# Mutations in an antibody Fv against a Eubacteriales metallopeptidase family protein

The target was a metallopeptidase family protein from Eubacteriales.

Target sequence: MSELNFPSVEVIENILSEIIDEIPEPFFEGLNGGIILVESPKPHPQSQAQLPLYIMGEYVSNALGKQIKIYYGSFKKVHPDASLESLKALLKHTLIHEFTHHLEYRAGLRDLEIQDAKDLQHYKSKLKG

Starting Fv, numbered sequentially along each chain: VH: EVQLVQSGAEVKKPGESLKISCKGSGYTGKFSYMHWVRQAPGQRLEWMGSINLRTGKPAYNQKFKDRFVFSLDTSVSTAYLQISSLKAEDTAVYYCARLKLSNSFYWGQGTTVTVSS VL: DIQMTQSPSSVSASVGDRVTITCSASQGDSYNFNWYQQKPGKAPKLLIYHADELKSGVPSRFSGSGSGTDFTLTISSLQPEDFATYYCQYSLGTIATFGGGTKLEIK

Structure prediction before any mutation:
């Protein structure tokens, strides 16, 4: 179970590019910052050493624009032994999640922000157990 | 592994037009942006704008929204910069650069344009 | 709109010297900042991306640091091939901005 067997950033970049090509063009409207792949993992601000929590992807909206970040390092930490098929499914799930944040932001909806908060509450309950 | 090959040097007179090509080997219409950057002799790099490689929609630096047109031909994986009504101050090296998922540029070799009377 | 202030505009140094170049931005985040080296007649070459990530194949004497709006490129022991012009860059999808450049000359 070595991180040495996890695909290189270049392999993951190619897989991510294939997934991006499958996304319908209207989803990209207003996403002027595009999608970037970040090599570093991103610990969640509320992560605890005994049960690490990582951010897999992030939708950022600020005065400069709107951008999706995908954290290669978080995938490596959370899914070190996943097959390429599993990694593609996991990357796609994360990317679609961030695109859904983008679509809801465009429409003025908050459904995924509510779900992300529920997921954090579940994580906190595991820490108490 | 992105390779960008630009068309060759141009020598032009004021008032003429030109079209610089930027062909990407390995480019297949994937989501990304092609940027254009100008560098006059002895001067700094100057960002001109970009074009969406999936839609062909350009975005221009305000300074370059007149006389400068970005376009795309996906059938041959080639982006174009067209400059009309050339002026002496258009003398520069023009670079294309593809935005990678690392959020950095991969550069073409540059096209030298000389505009003189 | 991002405003980038790169300093110094030029520096004169000797082989073996430690050189530091700075770039200040009016806003942004570190994942949007890159450093390039450009030699006369050549396209810029990526050195550092995400403010502090060394591009594969770039010598380890180059390093980047900084966060938020202030970024630094350091050459720990200057070599003859390092005499060039250096640019910081902000990049966000459809837009980009370059610093004014720093010309590194042999003393």
């Amino acid at each position: 179970m070595s991180e040495l067997n996890f695909p290189s950033v270049e392999v993951i970049e190619n897989i991510l590019s294939e997934i991006i090509d499958e996304i319908p063009e209207p989803f990209f409207e207003g996403l002027n910052g595009g999608i970037i792949l970040v090599e570093s993992p991103k610990p969640h601000p509320q992560s605890q050493a005994q049960l690490p929590l990582y951010i897999m992807g992030e939708y950022v909206s600020n005065a400069l624009g709107k951008q999706i970040k995908i954290y290669y390092g978080s995938f490596k930490k959370v899914h070190p032994d996943a097959s390429l098929e599993s990694l593609k499914a996991l990357l796609k799930h994360t990317l679609i999640h961030e695109f859904t944040h983008h679509l809801e932001y465009r429409a003025g909806l908050r459904d995924l922000e509510i779900q992300d908060a529920k997921d954090l509450q579940h994580y906190k309950s595991k820490l108490k157990g | 592994e992105v390779q960008l090959v630009q068309s060759g040097a141009e020598v032009k007179k004021p008032g003429e037009s030109l079209k610089i090509s930027c062909k990407g080997s390995g480019y297949t219409g994937k989501f990304s942006y092609m940027h254009w950057v100008r560098q006059a002799p002895g001067q700094r790099l100057e960002w001109m704008g970009s074009i969406n490689l999936r839609t062909g929609k350009p975005a221009y630096n305000q300074k370059f929204k007149d006389r400068f047109v970005f376009s795309l031909d996906t059938s041959v994986s080639t982006a174009y910069l067209q400059i009309s009504s050339l002026k002496a101050e258009d003398t520069a090296v023009y670079y294309c650069a593809r935005l990678k998922l690392s959020n950095s540029f991969y550069w073409g070799q540059g096209t030298t344009v000389t505009v003189s009377s | 709109d991002i405003q980038m202030t790169q300093s110094p505009s030029s520096v004169s140094a000797s082989v073996g010297d430690r050189v530091t170049i700075t770039c200040s931005a009016s806003q942004g985040d570190s994942y949007n900042f890159n450093w390039y080296q450009q030699k006369p007649g050549k396209a810029p070459k990526l050195l550092i991306y995400h403010a502090d990530e060394l591009k594969s194949g770039v010598p380890s004497r180059f390093s980047g640091s900084g966060s938020g709006t202030d970024f630094t490129l350091t050459i720990s022991s200057l070599q003859p091939e390092d005499f060039a012009t250096y640019y910081c860059q902000y990049s966000l999808g459809t837009i980009a901005t370059f610093g004014g450049g720093t010309k590194l000359e042999i003393k």

All structures and outcomes below were computational predictions, not laboratory measurements.

## Step 1: Heavy-chain R54G and N103G

Heavy-chain R54G and N103G reduced predicted binding, so the starting Fv remained the working design. In CDR-H2, R54 had formed a salt bridge with target E25, hydrogen-bonded to the target backbone at I20 and I23, and rested against F28. In CDR-H3, N103 had contacted target I36. Neither glycine held a contact, and new hydrogen bonds from heavy-chain K30 and L101 apparently did not compensate.

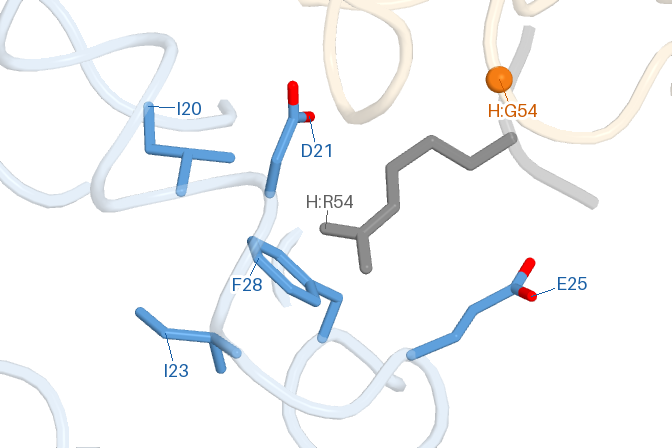
Heavy-chain R54G with target I20, E25 and F28, showing the old side chain in gray, the new in orange and the target in blue. These views use one predicted model apiece and draw its polar contacts as dashes; the text goes by what most predictions agree on, which may be fewer bonds.

## Step 2: Light-chain L92F

Light-chain L92F greatly improved predicted binding and was carried forward. The CDR-L3 leucine had contacted target G33, L64 and Q67; phenylalanine kept these and reached target N32, N62, G65 and K66. Its broad ring probably filled the space between these target loops more completely.

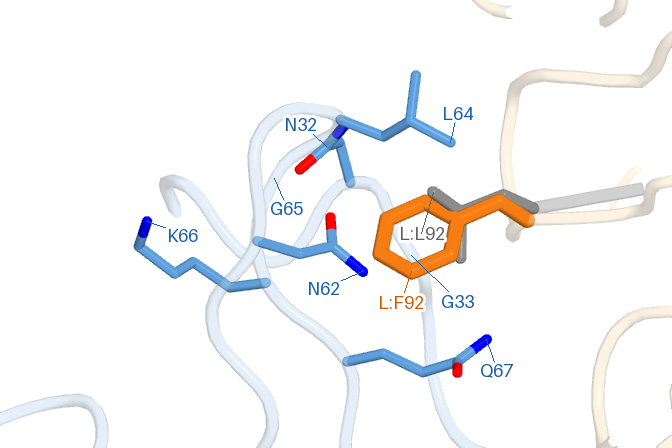
Light-chain L92F with target G33, N62, L64 and Q67.

## Step 3: Heavy-chain Y27L, Y33F and R54Y; light-chain H50Y

These four mutations ranked worse than the working design and were discarded. Heavy-chain Y54 lay against target E25 without arginine's salt bridge or hydrogen bonds, while heavy-chain positions 27 and 33 had little or no contact to lose. Light-chain Y50 gained contact with target I36 and a hydrogen bond to the L37 backbone, but the losses at heavy-chain position 54 may have outweighed these gains.

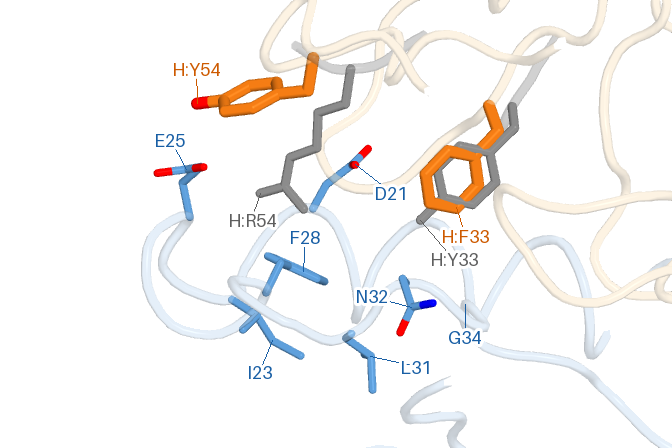
Heavy-chain R54Y and Y33F with target E25, F28, L31 and G34.

## Step 4: Heavy-chain Y27N and L101Y; light-chain Y31G and F92M

This combination was predicted to weaken binding sharply and was dropped. Heavy-chain Y101, in CDR-H3, retained the backbone hydrogen bond to target L37 but exchanged contacts with L16 and I35 for I20. Light-chain G31 gave up tyrosine's packing against target V38 and K69, and light-chain M92 no longer reached target N32 or N62. Heavy-chain position 27 stayed out of contact. Poorer packing at several sites was the likely cost.

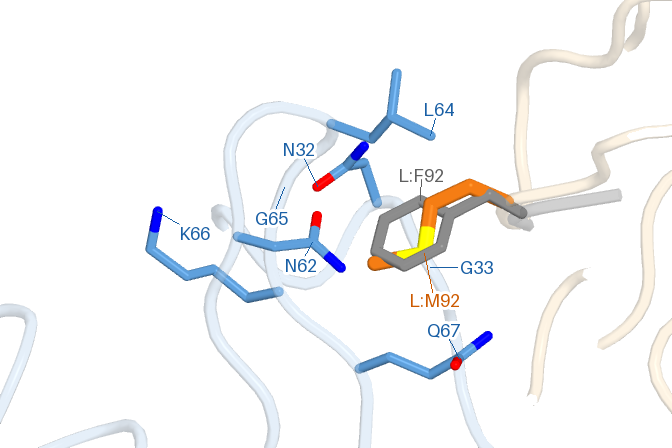
Light-chain F92M with target N32, N62, L64 and Q67.

## Step 5: Heavy-chain Y27R

Heavy-chain Y27R left predicted binding essentially unchanged and was not kept. The CDR-H1 tyrosine had no stable contact, and arginine only grazed target N14 and E18, forming no salt bridge.

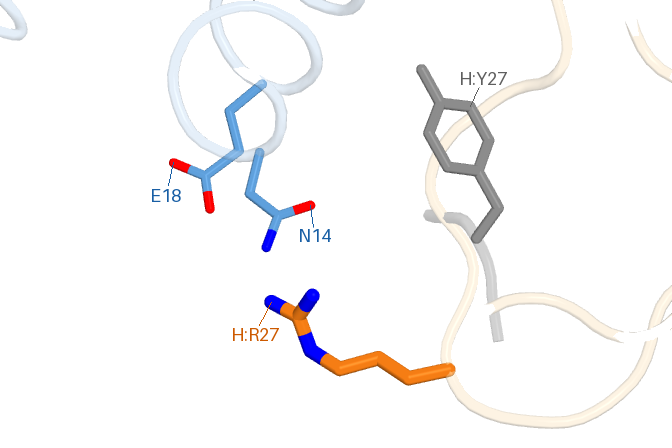
Heavy-chain Y27R near target N14 and E18, with the previous binder superimposed on the new pose.

## Step 6: Heavy-chain R54G and S102T; light-chain E53K and T94S

Together, these mutations ranked about level with the working design, which was retained. Heavy-chain G54 again lost all of arginine's contacts, and heavy-chain T102 remained peripheral. Light-chain S94 preserved only the backbone-to-backbone hydrogen bond with target N32. Light-chain E53K removed a negative charge beside target E39 and added a hydrogen bond to S40, which may have offset the losses.

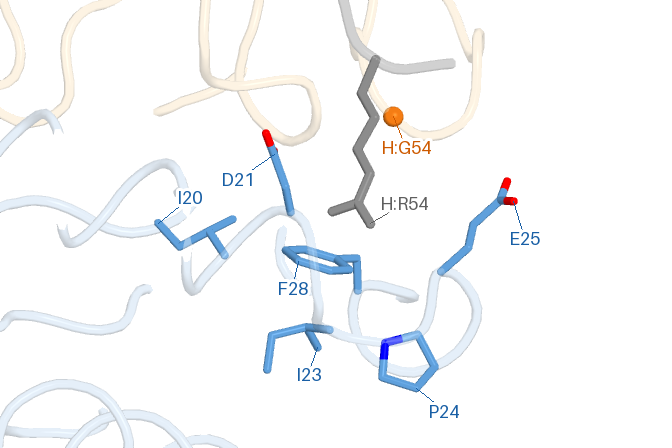
Heavy-chain R54G with target I20, I23, E25 and F28.

## Step 7: Heavy-chain R54S; light-chain H50M, G93S and T94R

Predicted binding was greatly reduced by this set, which was discarded. Light-chain G93 and T94 had paired their backbones with target G33 and N32; their replacements held no stable contact, nor did heavy-chain S54. Light-chain M50 contacted target I36 and K69 instead of V38. The Fv shifted, and light-chain D29 lost its salt bridge to target K69. Disrupted CDR-L3 pairing plausibly contributed, although no mutation was tested alone.

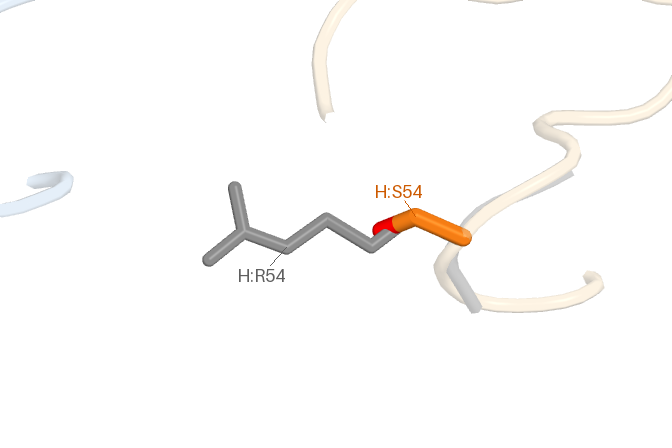
Heavy-chain R54S, with the previous binder superimposed on the new pose and no target residue near enough to draw.

## Step 8: Heavy-chain G29L and N103G; light-chain Y31D and E53K

This variant ranked better and became the working design. In CDR-L1, D31 preserved tyrosine's contacts with target V38 and K69 and added a salt bridge to K69. In CDR-L2, K53 again relieved the like-charge pairing with target E39 and hydrogen-bonded to S40. Heavy-chain L29 made no stable contact, and heavy-chain G103 only brushed target I36. Better charge matching was a reasonable explanation, though the individual effects were not separated.

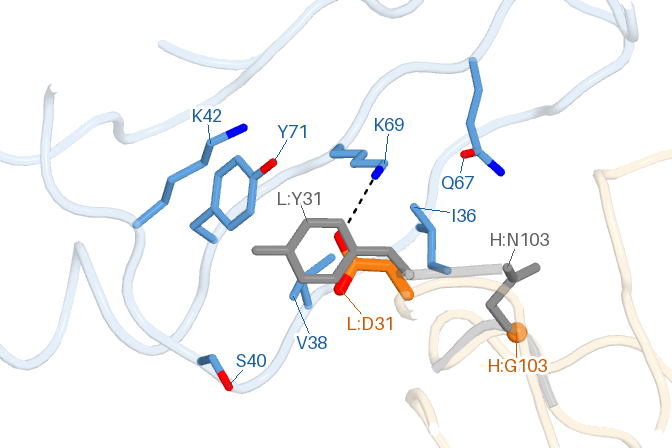
Light-chain Y31D and heavy-chain N103G with target I36, V38 and K69.

## Step 9: Heavy-chain L101N and S102I; light-chain F92Y and G93N

These mutations ranked far worse and were not adopted. Heavy-chain N101 gained hydrogen bonds to target S17 and the I35 backbone but lost leucine's nonpolar contacts with L16 and I20. Heavy-chain I102 engaged target E13. Light-chain Y92 covered less of the target than phenylalanine had, and light-chain positions 93 and 94 lost their backbone pairing as the pose moved. The added polar contacts seemed a poor substitute for the original fit.

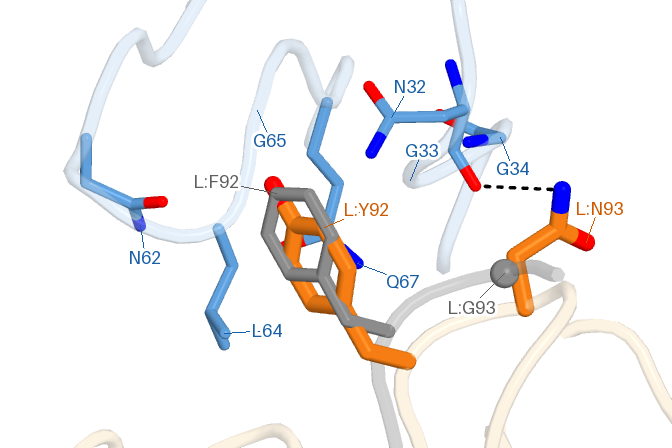
Light-chain F92Y and G93N with target N32, G33, G34 and L64.

## Step 10: Heavy-chain R54I and G103K; light-chain Y49F and Y90Q

A large reduction in predicted binding followed, and the set was dropped. Heavy-chain I54 merely skimmed target E25, where arginine had formed a salt bridge. Light-chain F49 lacked the hydroxyl for hydrogen bonding to target E39, and light-chain Q90 lost tyrosine's contact with target L64. Heavy-chain K103 did settle against target I36, but this apparently could not balance losses across both chains.

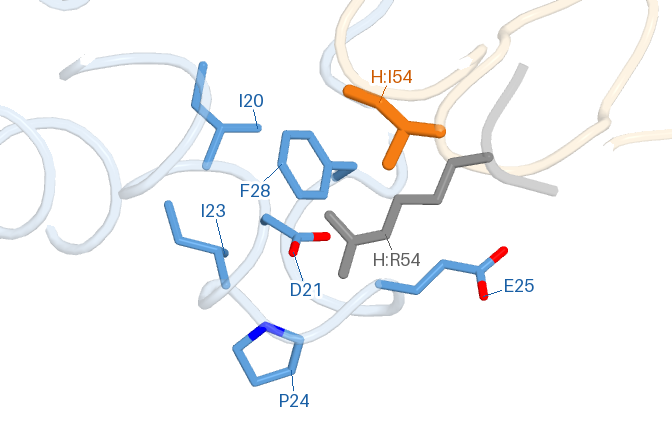
Heavy-chain R54I with target I20, I23, E25 and F28.

## Step 11: Heavy-chain Y27V

With heavy-chain Y27V, predicted binding was about the same, and the mutation was not kept. Neither residue made a lasting target contact, consistent with the tolerance seen in step 5.

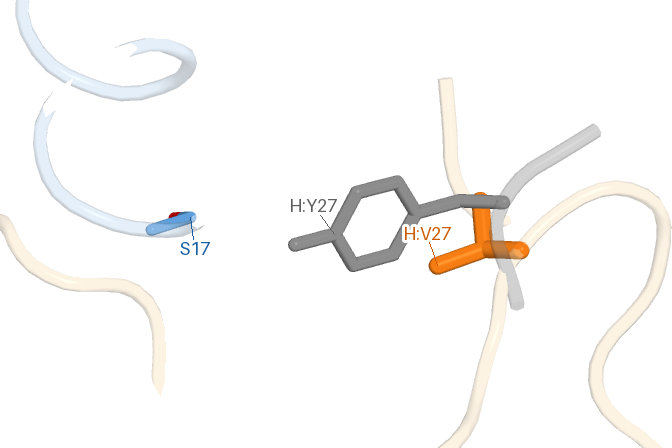
Heavy-chain Y27V with target S17.

## Step 12: Heavy-chain K30Y

Heavy-chain K30Y made no appreciable difference to the ranking, so lysine stayed. Tyrosine preserved this CDR-H1 position's contact with target D21 and also reached S17, an addition that brought no evident benefit.

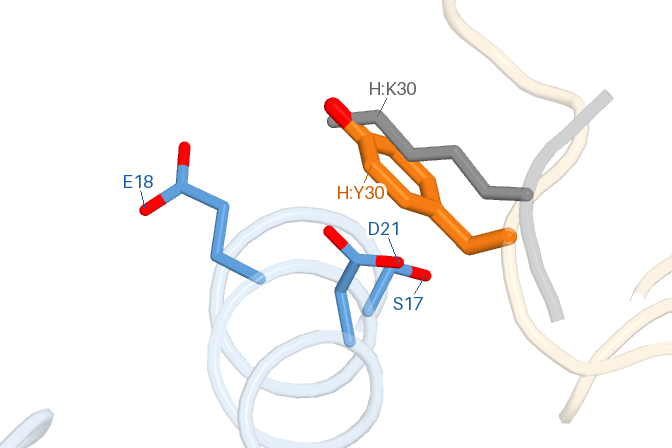
Heavy-chain K30Y with target S17, E18 and D21.

## Step 13: Heavy-chain Y33D, R54Y and K100E; light-chain F92L

This variant ranked far worse and was discarded. It could not be placed reliably on the target, so no new contacts were available to explain the result. The mutations removed the well-connected heavy-chain R54 and light-chain F92, and heavy-chain K100E put an acid where lysine had lain near target E13. Any of these might have contributed.

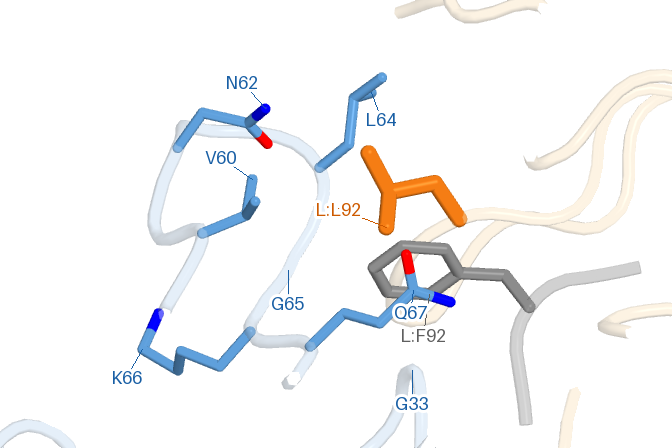
Light-chain F92L with target G33, N62, L64 and Q67.

## Step 14: Light-chain T94N

Light-chain T94N left predicted binding effectively unchanged and was not carried forward. Asparagine kept the backbone pairing with target N32 and replaced threonine's other contacts there with a different hydrogen bond. This suggested that the backbone interaction mattered more than threonine itself.

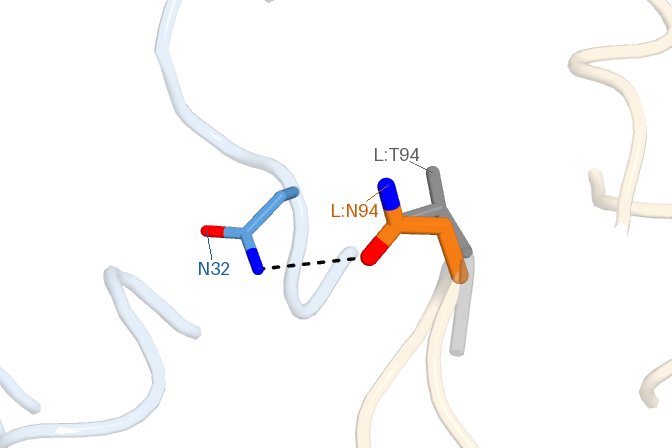
Light-chain T94N with target N32.

## Step 15: Heavy-chain F31Y and S102T

Heavy-chain F31Y and S102T were predicted to strengthen binding, and both entered the working design. In CDR-H1, Y31 kept the ring against target I20 and F28 and added a hydrogen bond to the I35 backbone. Heavy-chain T102, like serine, made only glancing contacts. Elsewhere, light-chain H50 gained hydrogen bonds to the target backbone at L37 and E39. The tyrosine hydroxyl offered a plausible explanation, but neither mutation was isolated.

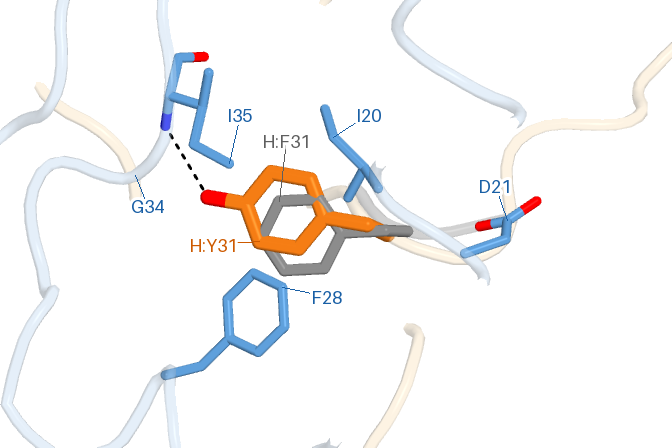
Heavy-chain F31Y with target I20, F28 and I35.

## Step 16: Heavy-chain L29I and G103L; light-chain T94V and I95L

These mutations reduced predicted binding and were dropped. Light-chain V94 retained backbone pairing with target N32 but lost threonine's side-chain hydrogen bond and packing. Light-chain L95 lost faint contacts with target N32 and L64. Heavy-chain L103 met target I36, while heavy-chain I29 stayed out of contact. Losing the polar group at light-chain position 94 may have contributed.

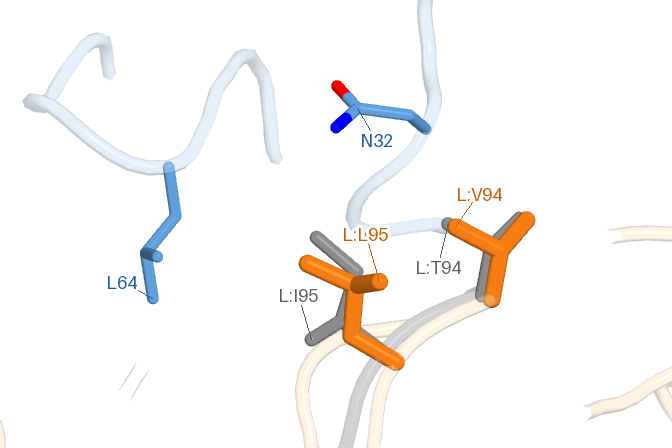
Light-chain T94V and I95L with target N32 and L64.

## Step 17: Light-chain N32L and F92Q

Light-chain N32L with F92Q ranked worse, leaving the working design in place. Leucine could not reproduce asparagine's hydrogen bond to target Q67, and glutamine kept only target G33 and L64 among phenylalanine's partners. Both changes probably loosened the fit around target Q67.

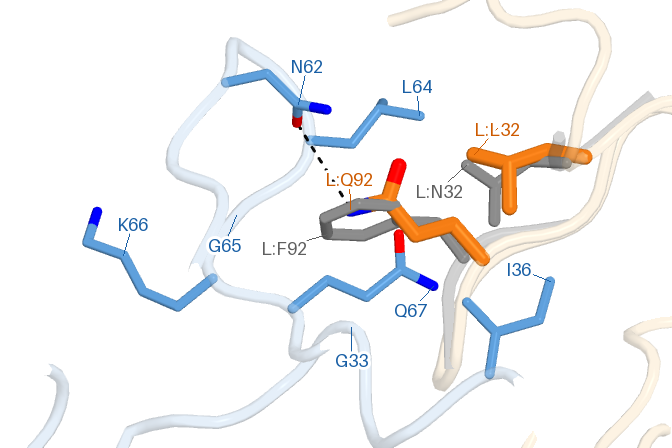
Light-chain F92Q and N32L with target G33, I36, L64 and Q67.

## Final design

The best design came from step 15 and ranked far better than the starting Fv, with a confidently predicted interface. It carried heavy-chain G29L, F31Y, S102T and N103G, and light-chain Y31D, E53K and L92F.

Final sequence: VH: EVQLVQSGAEVKKPGESLKISCKGSGYTLKYSYMHWVRQAPGQRLEWMGSINLRTGKPAYNQKFKDRFVFSLDTSVSTAYLQISSLKAEDTAVYYCARLKLTGSFYWGQGTTVTVSS VL: DIQMTQSPSSVSASVGDRVTITCSASQGDSDNFNWYQQKPGKAPKLLIYHADKLKSGVPSRFSGSGSGTDFTLTISSLQPEDFATYYCQYSFGTIATFGGGTKLEIK

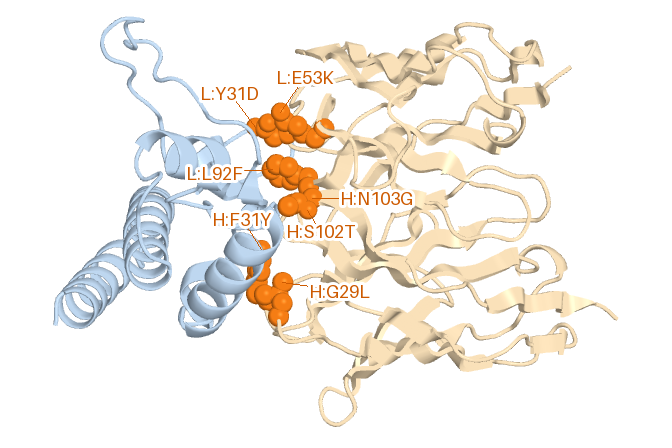
The final complex, with the target in pale blue, the binder in pale orange and side chains that differed from the start as orange spheres.

## What the predictions favored

The clearest preference was for phenylalanine at light-chain position 92, against target G33 and the N62–Q67 segment; it was the only improvement traced to a single mutation. Beside it, the predictions favored light-chain G93 and a small polar residue at 94, preserving backbone pairing with target G33 and N32.

On the heavy chain, the best design placed tyrosine at 31 against target I20 and F28, leucine at 101 against target L16 and I20, and arginine at 54 opposite target E25. On the light chain, it matched charges, with D29 and D31 facing target K69 and K53 near target E39. It also kept light-chain N32 and Y49 hydrogen-bonded to target Q67 and E39, and light-chain Y90 against target L64. These preferences rested on modelled contacts and combined mutations, so were less certain.

The predictions generally disfavored combinations that thinned nonpolar packing, broke the CDR-L3 backbone pairing or removed heavy-chain R54, although one variant lacking that arginine held level. Single mutations at heavy-chain positions 27 and 30 offered no predicted gain.